# Substitutions in a minibinder against a Panicoideae B box-type protein

Target, a B box-type domain-containing protein from Panicoideae: MDVDDDDVFGAYCSVQRALLHCSQHGARLCLRCDVRVHAAAPGHERAPLCYGCQAAPADEHCGDLQALLGAPCARLAGCEHHTRRPARAFTGIPEPAELTRIL

Starting design, a 94-residue minibinder: SLPMSIEELKELIRKAEDYLKNKGSQLSKDEREAQKKKVEILKKLVEVREKFENGEISYEEFRRLKRELDAEKEKYGGIGGYVYIHERLYNKDQ

The two are predicted to dock like this:
């Protein structure tokens, strides 16, 4: 079977890009999938994925770029000279009303 | 939990169409057109999934067609999901 290895979340990812990583589930999740998975586990911390590579978790928030980046992408973007904050974890679940517009 | 079923995908499409009908004027022209294009692409995805489940196309052909639709949908990308996460984490009550 030629599958994307996130099958529970892959059908959802086939509609929308994965944007969050949950290390406790070992999975990358789009927002709609995240709602379904984390309804029973809203306390799990999910890392936003790096805006640059869209595969690895973000490590920092670059204030000048207004972007969540993994350390390699932040370095490539020159963020070591910018106002930076640690990347915050996403908890709870995405708000369903907002998801209506995200296709 | 299971992957999104064809019926769930149809419901997503219905909700997106309802939003465009009832609240679409709250979007800019570019946003509204992008949403319409994405809805059309999702309808094509339903057709491709139905053909696969009916045995009309192979799994490999299904994968190829789906990748093409995913790539086309990305052209109308918009920033909705990433912007939502960023605002949720860094843009508290303004």
């Amino acid at each position: 079977m030629d599958v994307d290895d996130d099958d529970v979340f892959g059908a959802y990812c086939s509609v929308q890009r994965a944007l969050l990583h949950c290390s406790q589930h070992g999975a990358r999740l789009c927002l709609r999938c995240d709602v379904r998975v984390h309804a029973a586990a809203p306390g799990h911390e999910r890392a936003p994925l790096c805006y640059g590579c869209q595969a690895a978790p973000a490590d920092e928030h670059c204030g000048d770029l207004q972007a969540l980046l993994g350390a390699p992408c932040a370095r490539l973007a020159g963020c070591e000279h910018h106002t930076r904050r640690p990347a915050r974890a996403f908890t709870g679940i995405p708000e369903p009303a907002e998801l209506t517009r995200i296709l | 939990s299971l992957p999104m079923s064809i019926e769930e995908l149809k419901e997503l499409i219905r909700k997106a169409e309802d939003y465009l009908k009832n609240k679409g004027s709250q979007l800019s022209k570019d946003e509204r057109e992008a949403q319409k294009k994405k809805v059309e692409i999702l309808k094509k995805l339903v057709e491709v999934r139905e053909k696969f489940e009916n045995g009309e196309i192979s799994y490999e052909e299904f994968r190829r067609l789906k990748r093409e639709l995913d790539a086309e949908k990305e052209k109308y990308g918009g920033i909705g999901g990433y912007v939502y996460i960023h605002e949720r984490l860094y843009n508290k009550d303004q």

The site includes the target's acidic N-terminus, a loop running through Phe9, Tyr12 and Val15, and a helix bearing Arg32 and Arg36. It continues over a largely hydrophobic surface around Leu20, Leu31 and Phe90 to the C-terminal Leu103. The binder has four helices, and each candidate is built on the best design so far, called the parent. All structures and outcomes here are model predictions, with no experimental test behind them.

## 1. K15L

If K15L is engineered into the binder, the target is predicted to find it a much looser partner. Lys15, in helix 1, has no persistent contact with the target, yet with leucine there the complex cannot be placed reliably. The contacts do not explain this, though the position may prefer a polar side chain. The starting design remains the parent.

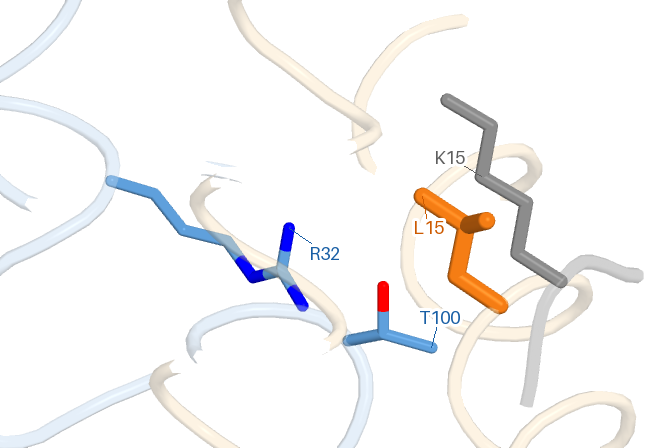
K15L laid onto the parent's pose near target Arg32 and Thr100, with the old side chain gray, the new one orange and target residues blue. Here and below, any dashes link polar atoms that lie close in one sampled model; the text follows the consensus of the predictions, so the two can differ.

## 2. R88Q

R88Q in the binder greatly weakens predicted binding. The binder's Arg88, in helix 4, lies against target Phe90 and hydrogen bonds to the backbone of target Thr91, whereas the glutamine variant has no dependable binding mode. Glutamine is shorter and neutral, and probably cannot match arginine's combination of reach, flat packing surface and hydrogen-bond donors. Arg88 stays.

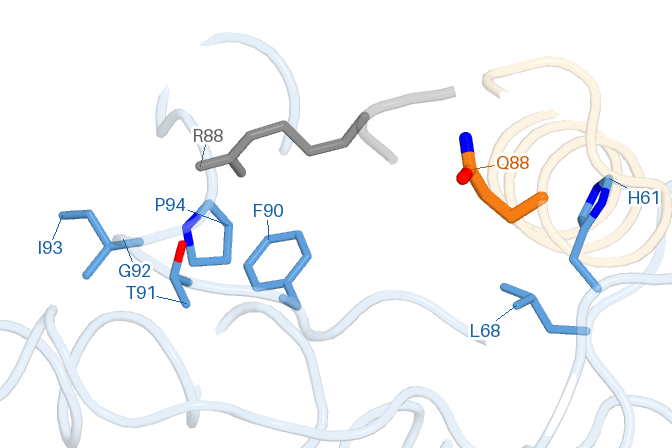
R88Q laid onto the parent's pose, with target residues including Phe90, Thr91 and Ile93.

## 3. L12M

The modelled interaction of the L12M variant gains strength over the parent. Leu12, in helix 1, rests against target Arg32 and Leu103. Methionine keeps those neighbours and also reaches target Val15 and Gln16. Its longer, unbranched side chain seems better able to follow this surface while staying hydrophobic. L12M is carried forward.

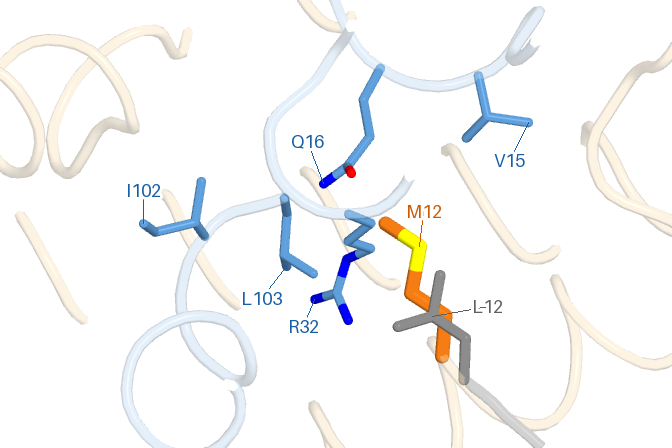
L12M among target Val15, Gln16, Arg32, Ile102 and Leu103.

## 4. K66R

With K66R, predicted binding to the target is enhanced. Lys66, in helix 3, touches target Ser14 and hydrogen bonds to its backbone. Arginine preserves that bond and lies against target Phe9, and a flat guanidinium group is plausibly a better companion for an aromatic ring. Elsewhere, binder Pro3 gains a backbone hydrogen bond to target Arg36, and binder Met4 settles against target Cys33 and Arg36. The parent now carries L12M and K66R.

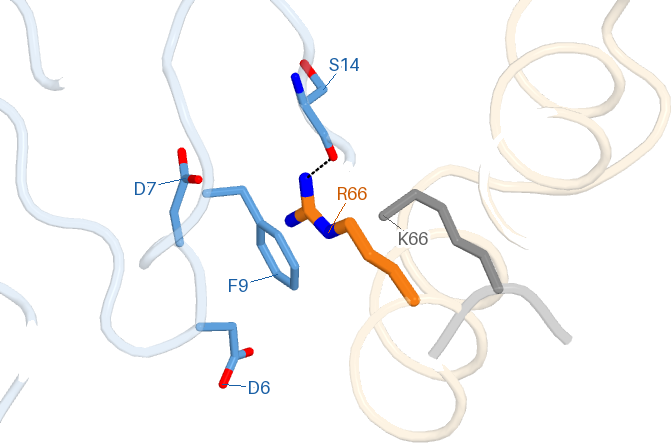
K66R beside target Asp6, Asp7, Phe9 and Ser14.

## 5. R63K and R66K

If R63K and R66K are introduced together, the target is expected to hold the binder far more loosely. In the parent's helix 3, Arg63 forms salt bridges with target Asp4 and Asp6, while Arg66 engages target Phe9 and Ser14. Neither lysine keeps a lasting contact, and the binder's N-terminus loses its hold on target Tyr12 and Arg36.

Charge is conserved, so the shape and hydrogen bonding of arginine probably matter. R66K undoes the previous gain, but the separate cost of R63K is unknown. Both arginines are retained.

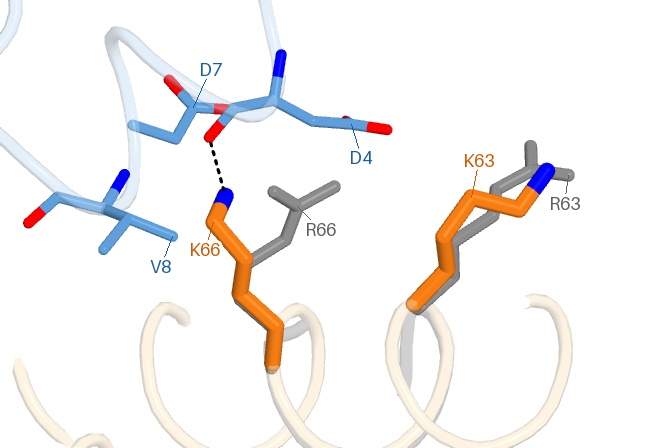
R63K and R66K, with the parent laid onto the new pose, near target Asp4, Asp7 and Val8.

## 6. L42F

L42F in the binder leaves predicted binding about as it is. Leu42, in helix 2, only grazes target Val15, Gln16 and Leu103, and the larger phenylalanine makes full contact with them. However, binder Met12 loses target Gln16, and binder Gln35 and Lys38 come off target Leu103. The ring appears to take over surface that its neighbours already cover, so Leu42 stays.

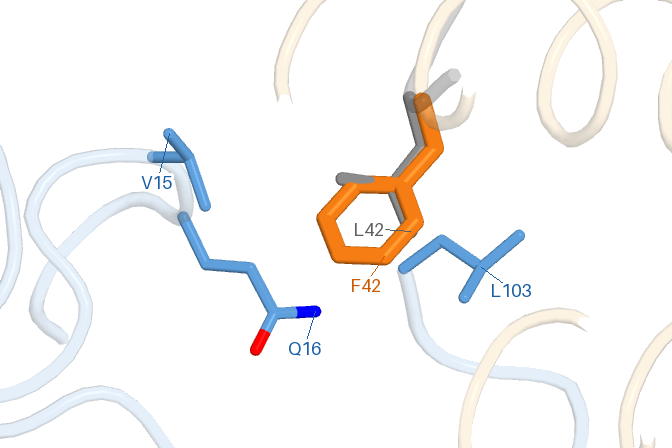
L42F facing target Val15, Gln16 and Leu103.

## 7. L2P

The L2P variant loses a great deal of predicted strength against the parent. Leu2, in the binder's N-terminal loop, hydrogen bonds through its backbone to target Arg36. With proline, no convincing arrangement of the complex emerges. Proline restricts the backbone and here precedes another proline, which may keep the loop from presenting itself to Arg36. The substitution is dropped.

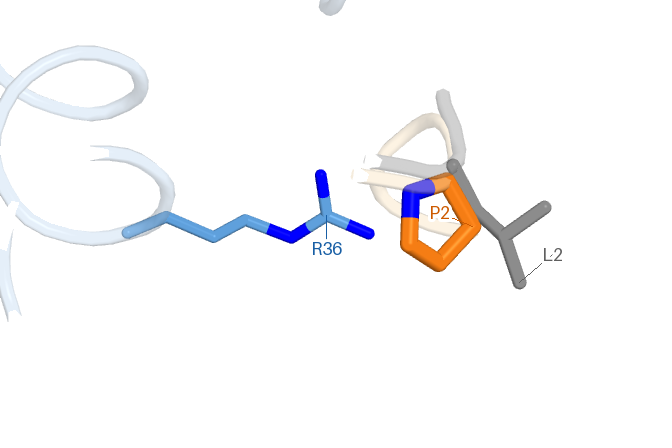
L2P laid onto the parent's pose beside target Arg36.

## 8. S1V and Q94N

In the double mutant S1V and Q94N, computed binding is essentially preserved. These are the two ends of the binder. Valine touches target Tyr12 just as serine does, and neither glutamine nor asparagine at position 94 engages the target consistently. Binder Tyr84 loses its contact with target Leu31, at no evident net cost. Both ends seem tolerant of these modest changes, and the parent is kept.

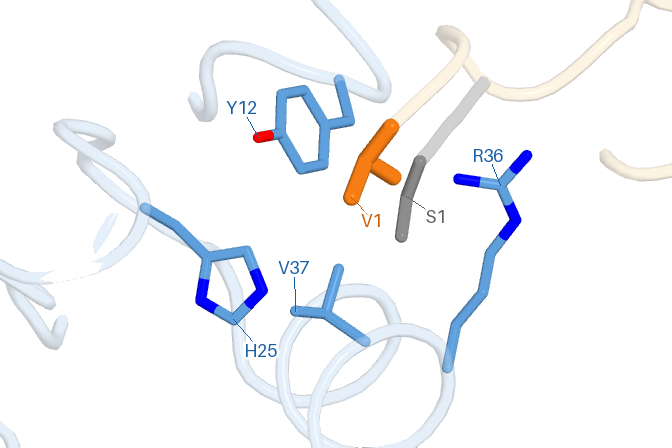
S1V with target Tyr12, His25, Arg36 and Val37.

## 9. Q35L

If Q35L is built into the binder, the target is predicted to find it a far weaker partner. Gln35, in helix 2, touches target Leu103 and hydrogen bonds to the backbone of target Arg101. Leucine keeps the nonpolar contact but cannot make the bond. Although some packing is gained near the binder's N-terminus, binder Tyr84 loses target Phe90 and Glu98. The amide probably helps to position the target's C-terminal segment, and Gln35 stays.

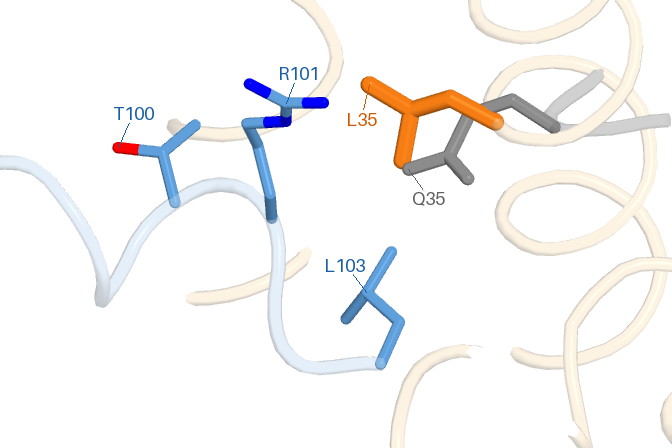
Q35L next to target Thr100, Arg101 and Leu103.

## 10. K15E and E74D

K15E and E74D together strengthen predicted binding. In helix 1, Lys15 has no regular partner, whereas Glu15 forms a salt bridge with target Arg32, which binder Met4 now also touches. In helix 3, the shorter Asp74 keeps the salt bridge that Glu74 makes with target Arg17, though with less packing.

The new ion pair is the more obvious explanation, and it would show why an acid can offer something at position 15 that leucine cannot. Neither substitution is tested alone, however, so the gain belongs to the pair. Both join the parent.

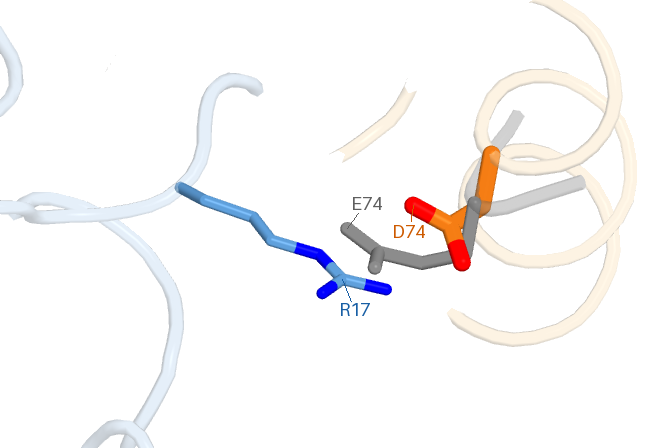
E74D opposite target Arg17.

## 11. L2F and H86Y

The interaction modelled for the variant with L2F and H86Y is much weaker than the parent's. Leu2 rests on target Tyr12 and makes its backbone bond to target Arg36, but Phe2 merely brushes Tyr12. In helix 4, His86 hydrogen bonds to target His61 and the backbone of target Gln66. Tyr86 gives up these bonds and lies against target Leu20, Leu31 and Phe90, a surface that binder Ile85 covers in the parent.

Both larger rings seem to trade specific polar contacts for bulk, and either could be responsible. Neither is kept.

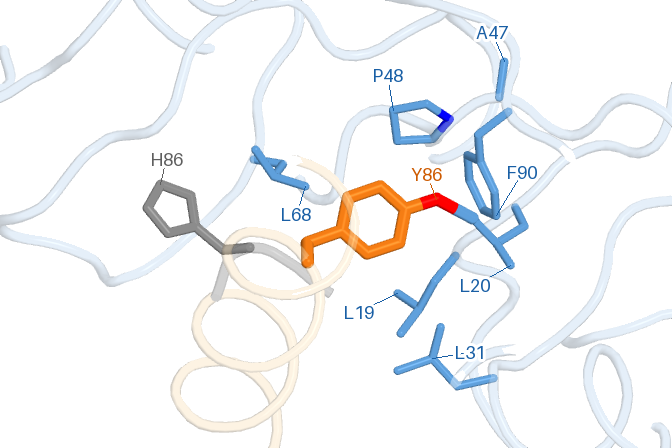
H86Y with target residues including Leu20, Leu31, Pro48 and Phe90.

## 12. R49W

With R49W, predicted binding is diminished. Arg49, in helix 2, lies along target Val15 and hydrogen bonds to the backbone of target Cys13. Tryptophan covers target Ser14 and Val15 but loses that bond. Binder Pro3 and Met4 also let go of target Arg36, and binder Gln35 loses its bond to the backbone of target Thr100. The added hydrophobic contact apparently does not repay these losses, so Arg49 remains.

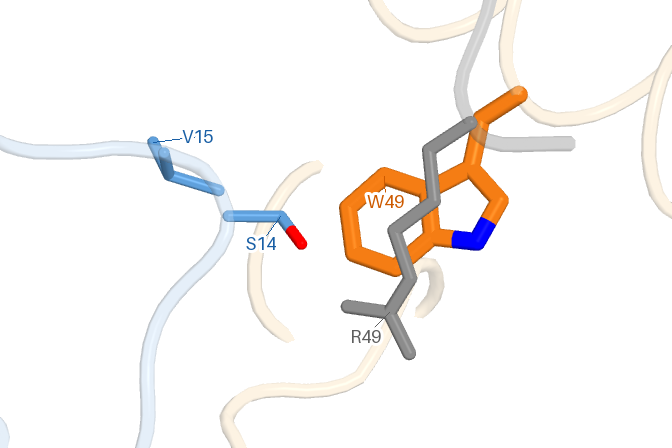
R49W, with the parent laid onto the new pose, beside target Ser14 and Val15.

## 13. D70G and D93E

If D70G and D93E are made together, the expected result is a much looser complex. Asp70, in helix 3, touches target Phe9 and forms a salt bridge with target Arg17, while Asp93, in the binder's tail, pairs with the target's Arg88. Neither replacement holds on to the target, and the binder's N-terminal loop loses backbone bonds as well. Glycine removes the side chain and may destabilize the helix, while glutamate may be the wrong length. The effects cannot be separated, and both aspartates stay.

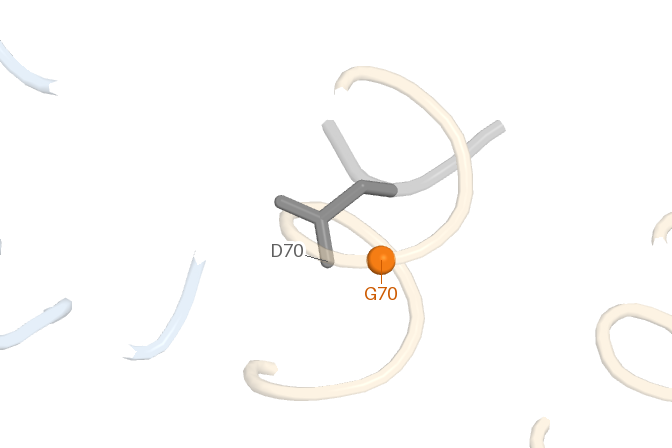
D70G, with the parent laid onto the new pose and no target residue close enough to be drawn.

## 14. I85V

I85V in the binder leaves computed binding roughly unchanged. Ile85, in helix 4, sits among target Leu20, Leu31, Pro48 and Phe90. The smaller valine retains only Leu20 and Phe90, but binder Leu89 picks up Pro48 and binder Tyr84 reaches target Leu99, with some hydrogen bonds exchanged nearby. Neighbouring side chains seem to make up for the missing methyl group. With no clear gain, Ile85 is retained.

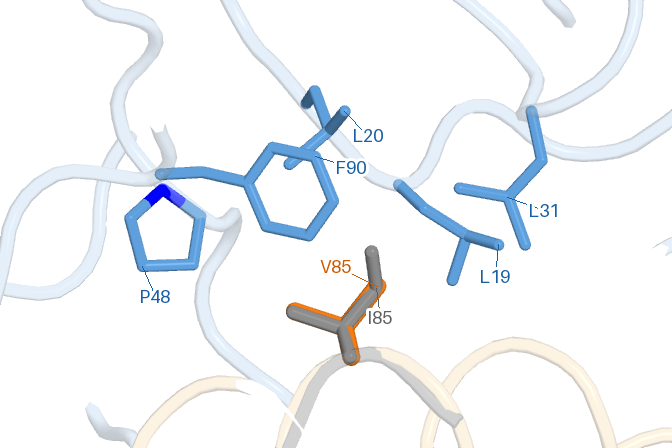
I85V among target Leu19, Leu20, Leu31, Pro48 and Phe90.

## 15. R88E

The R88E variant falls far below the parent in predicted strength. In this parent, the binder's Arg88 lies on target Phe90 and hydrogen bonds to the backbone of target Thr91 and Ile93. Glutamate loses all of this and only skims target Glu98, and the binder moves into a different pose. A carboxylate cannot donate hydrogen bonds to backbone carbonyls, and the target's nearby acids probably repel it. The parent stands.

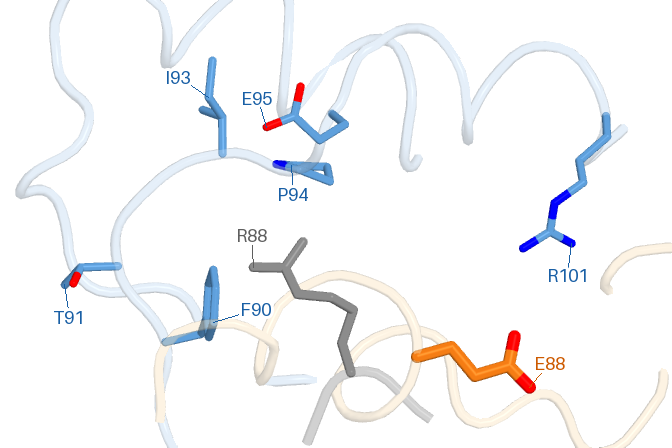
R88E near target Phe90, Thr91, Ile93 and Glu95.

## 16. R66E and R88K

In the double mutant R66E and R88K, predicted binding is greatly diminished. Glu66 still touches target Phe9 but loses Arg66's salt bridge with target Asp6 and its bond to the backbone of target Ser14. Lys88 likewise stays on target Phe90 but loses the bonds to the target's Thr91 and Ile93 backbone.

Packing survives at both positions while the polar contacts go. That fits the earlier preference for arginine, although the cost of lysine at position 88 is not isolated. Neither substitution is adopted.

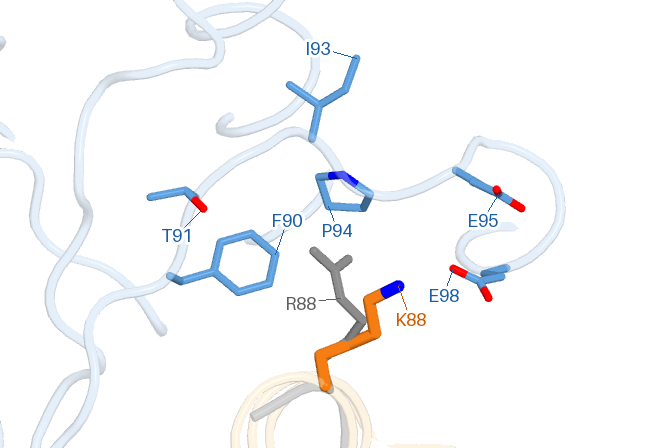
R88K with target Phe90, Thr91, Ile93, Pro94, Glu95 and Glu98.

## The best design

The best design is candidate 10, which carries L12M, K15E, K66R and E74D. It is predicted to bind far better than the starting design, and its interface is modelled with confidence.

Final sequence: SLPMSIEELKEMIREAEDYLKNKGSQLSKDEREAQKKKVEILKKLVEVREKFENGEISYEEFRRLRRELDAEKDKYGGIGGYVYIHERLYNKDQ

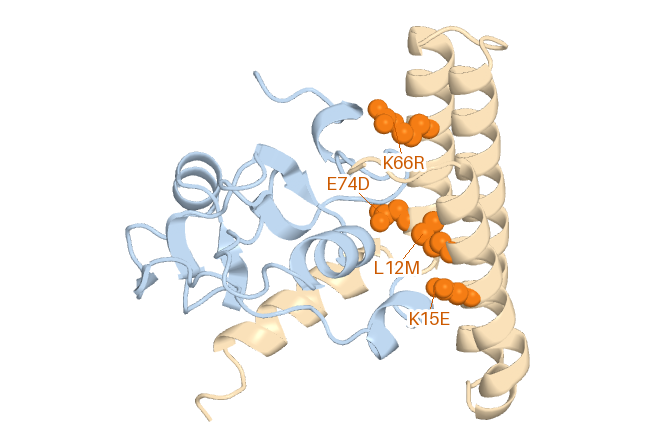
The whole final complex, with the target pale blue, the binder pale orange and the side chains that differ from the start as orange spheres.

## What this target wants from a binder

The predictions favor matched charges. Binder Arg63, Arg66 and Arg67 face the target's acidic N-terminus, with arginine preferred over lysine at position 66. Acids suit the target's arginines: binder Glu8 meets Arg36, Glu15 meets Arg32, Asp70 and Asp74 meet Arg17, and Asp93 meets Arg88.

They also favor side chains that hydrogen bond to the target's backbone, notably binder Gln35, Arg49, Arg66 and Arg88. Every variant that replaces one of these fares worse. The binder's N-terminal loop, with Leu2, supplies backbone bonds of its own to target Arg36.

For packing, the predictions favor a flexible methionine at binder position 12. In helix 4, they keep Tyr84, Leu89, Tyr90 and a branched isoleucine or valine at position 85 on the surface around target Phe90, with His86 adding hydrogen bonds alongside.

The changes to avoid are proline at position 2, leucine at 15 or 35, tryptophan at 49, and glutamine or glutamate at 88. Lysine at 63 or 88, glutamate at 66 or 93, glycine at 70 and larger rings at 2 or 86 are suspect, though seen only in pairs. Overall, extra hydrophobic bulk brings no predicted benefit where it displaces a hydrogen bond or duplicates existing packing.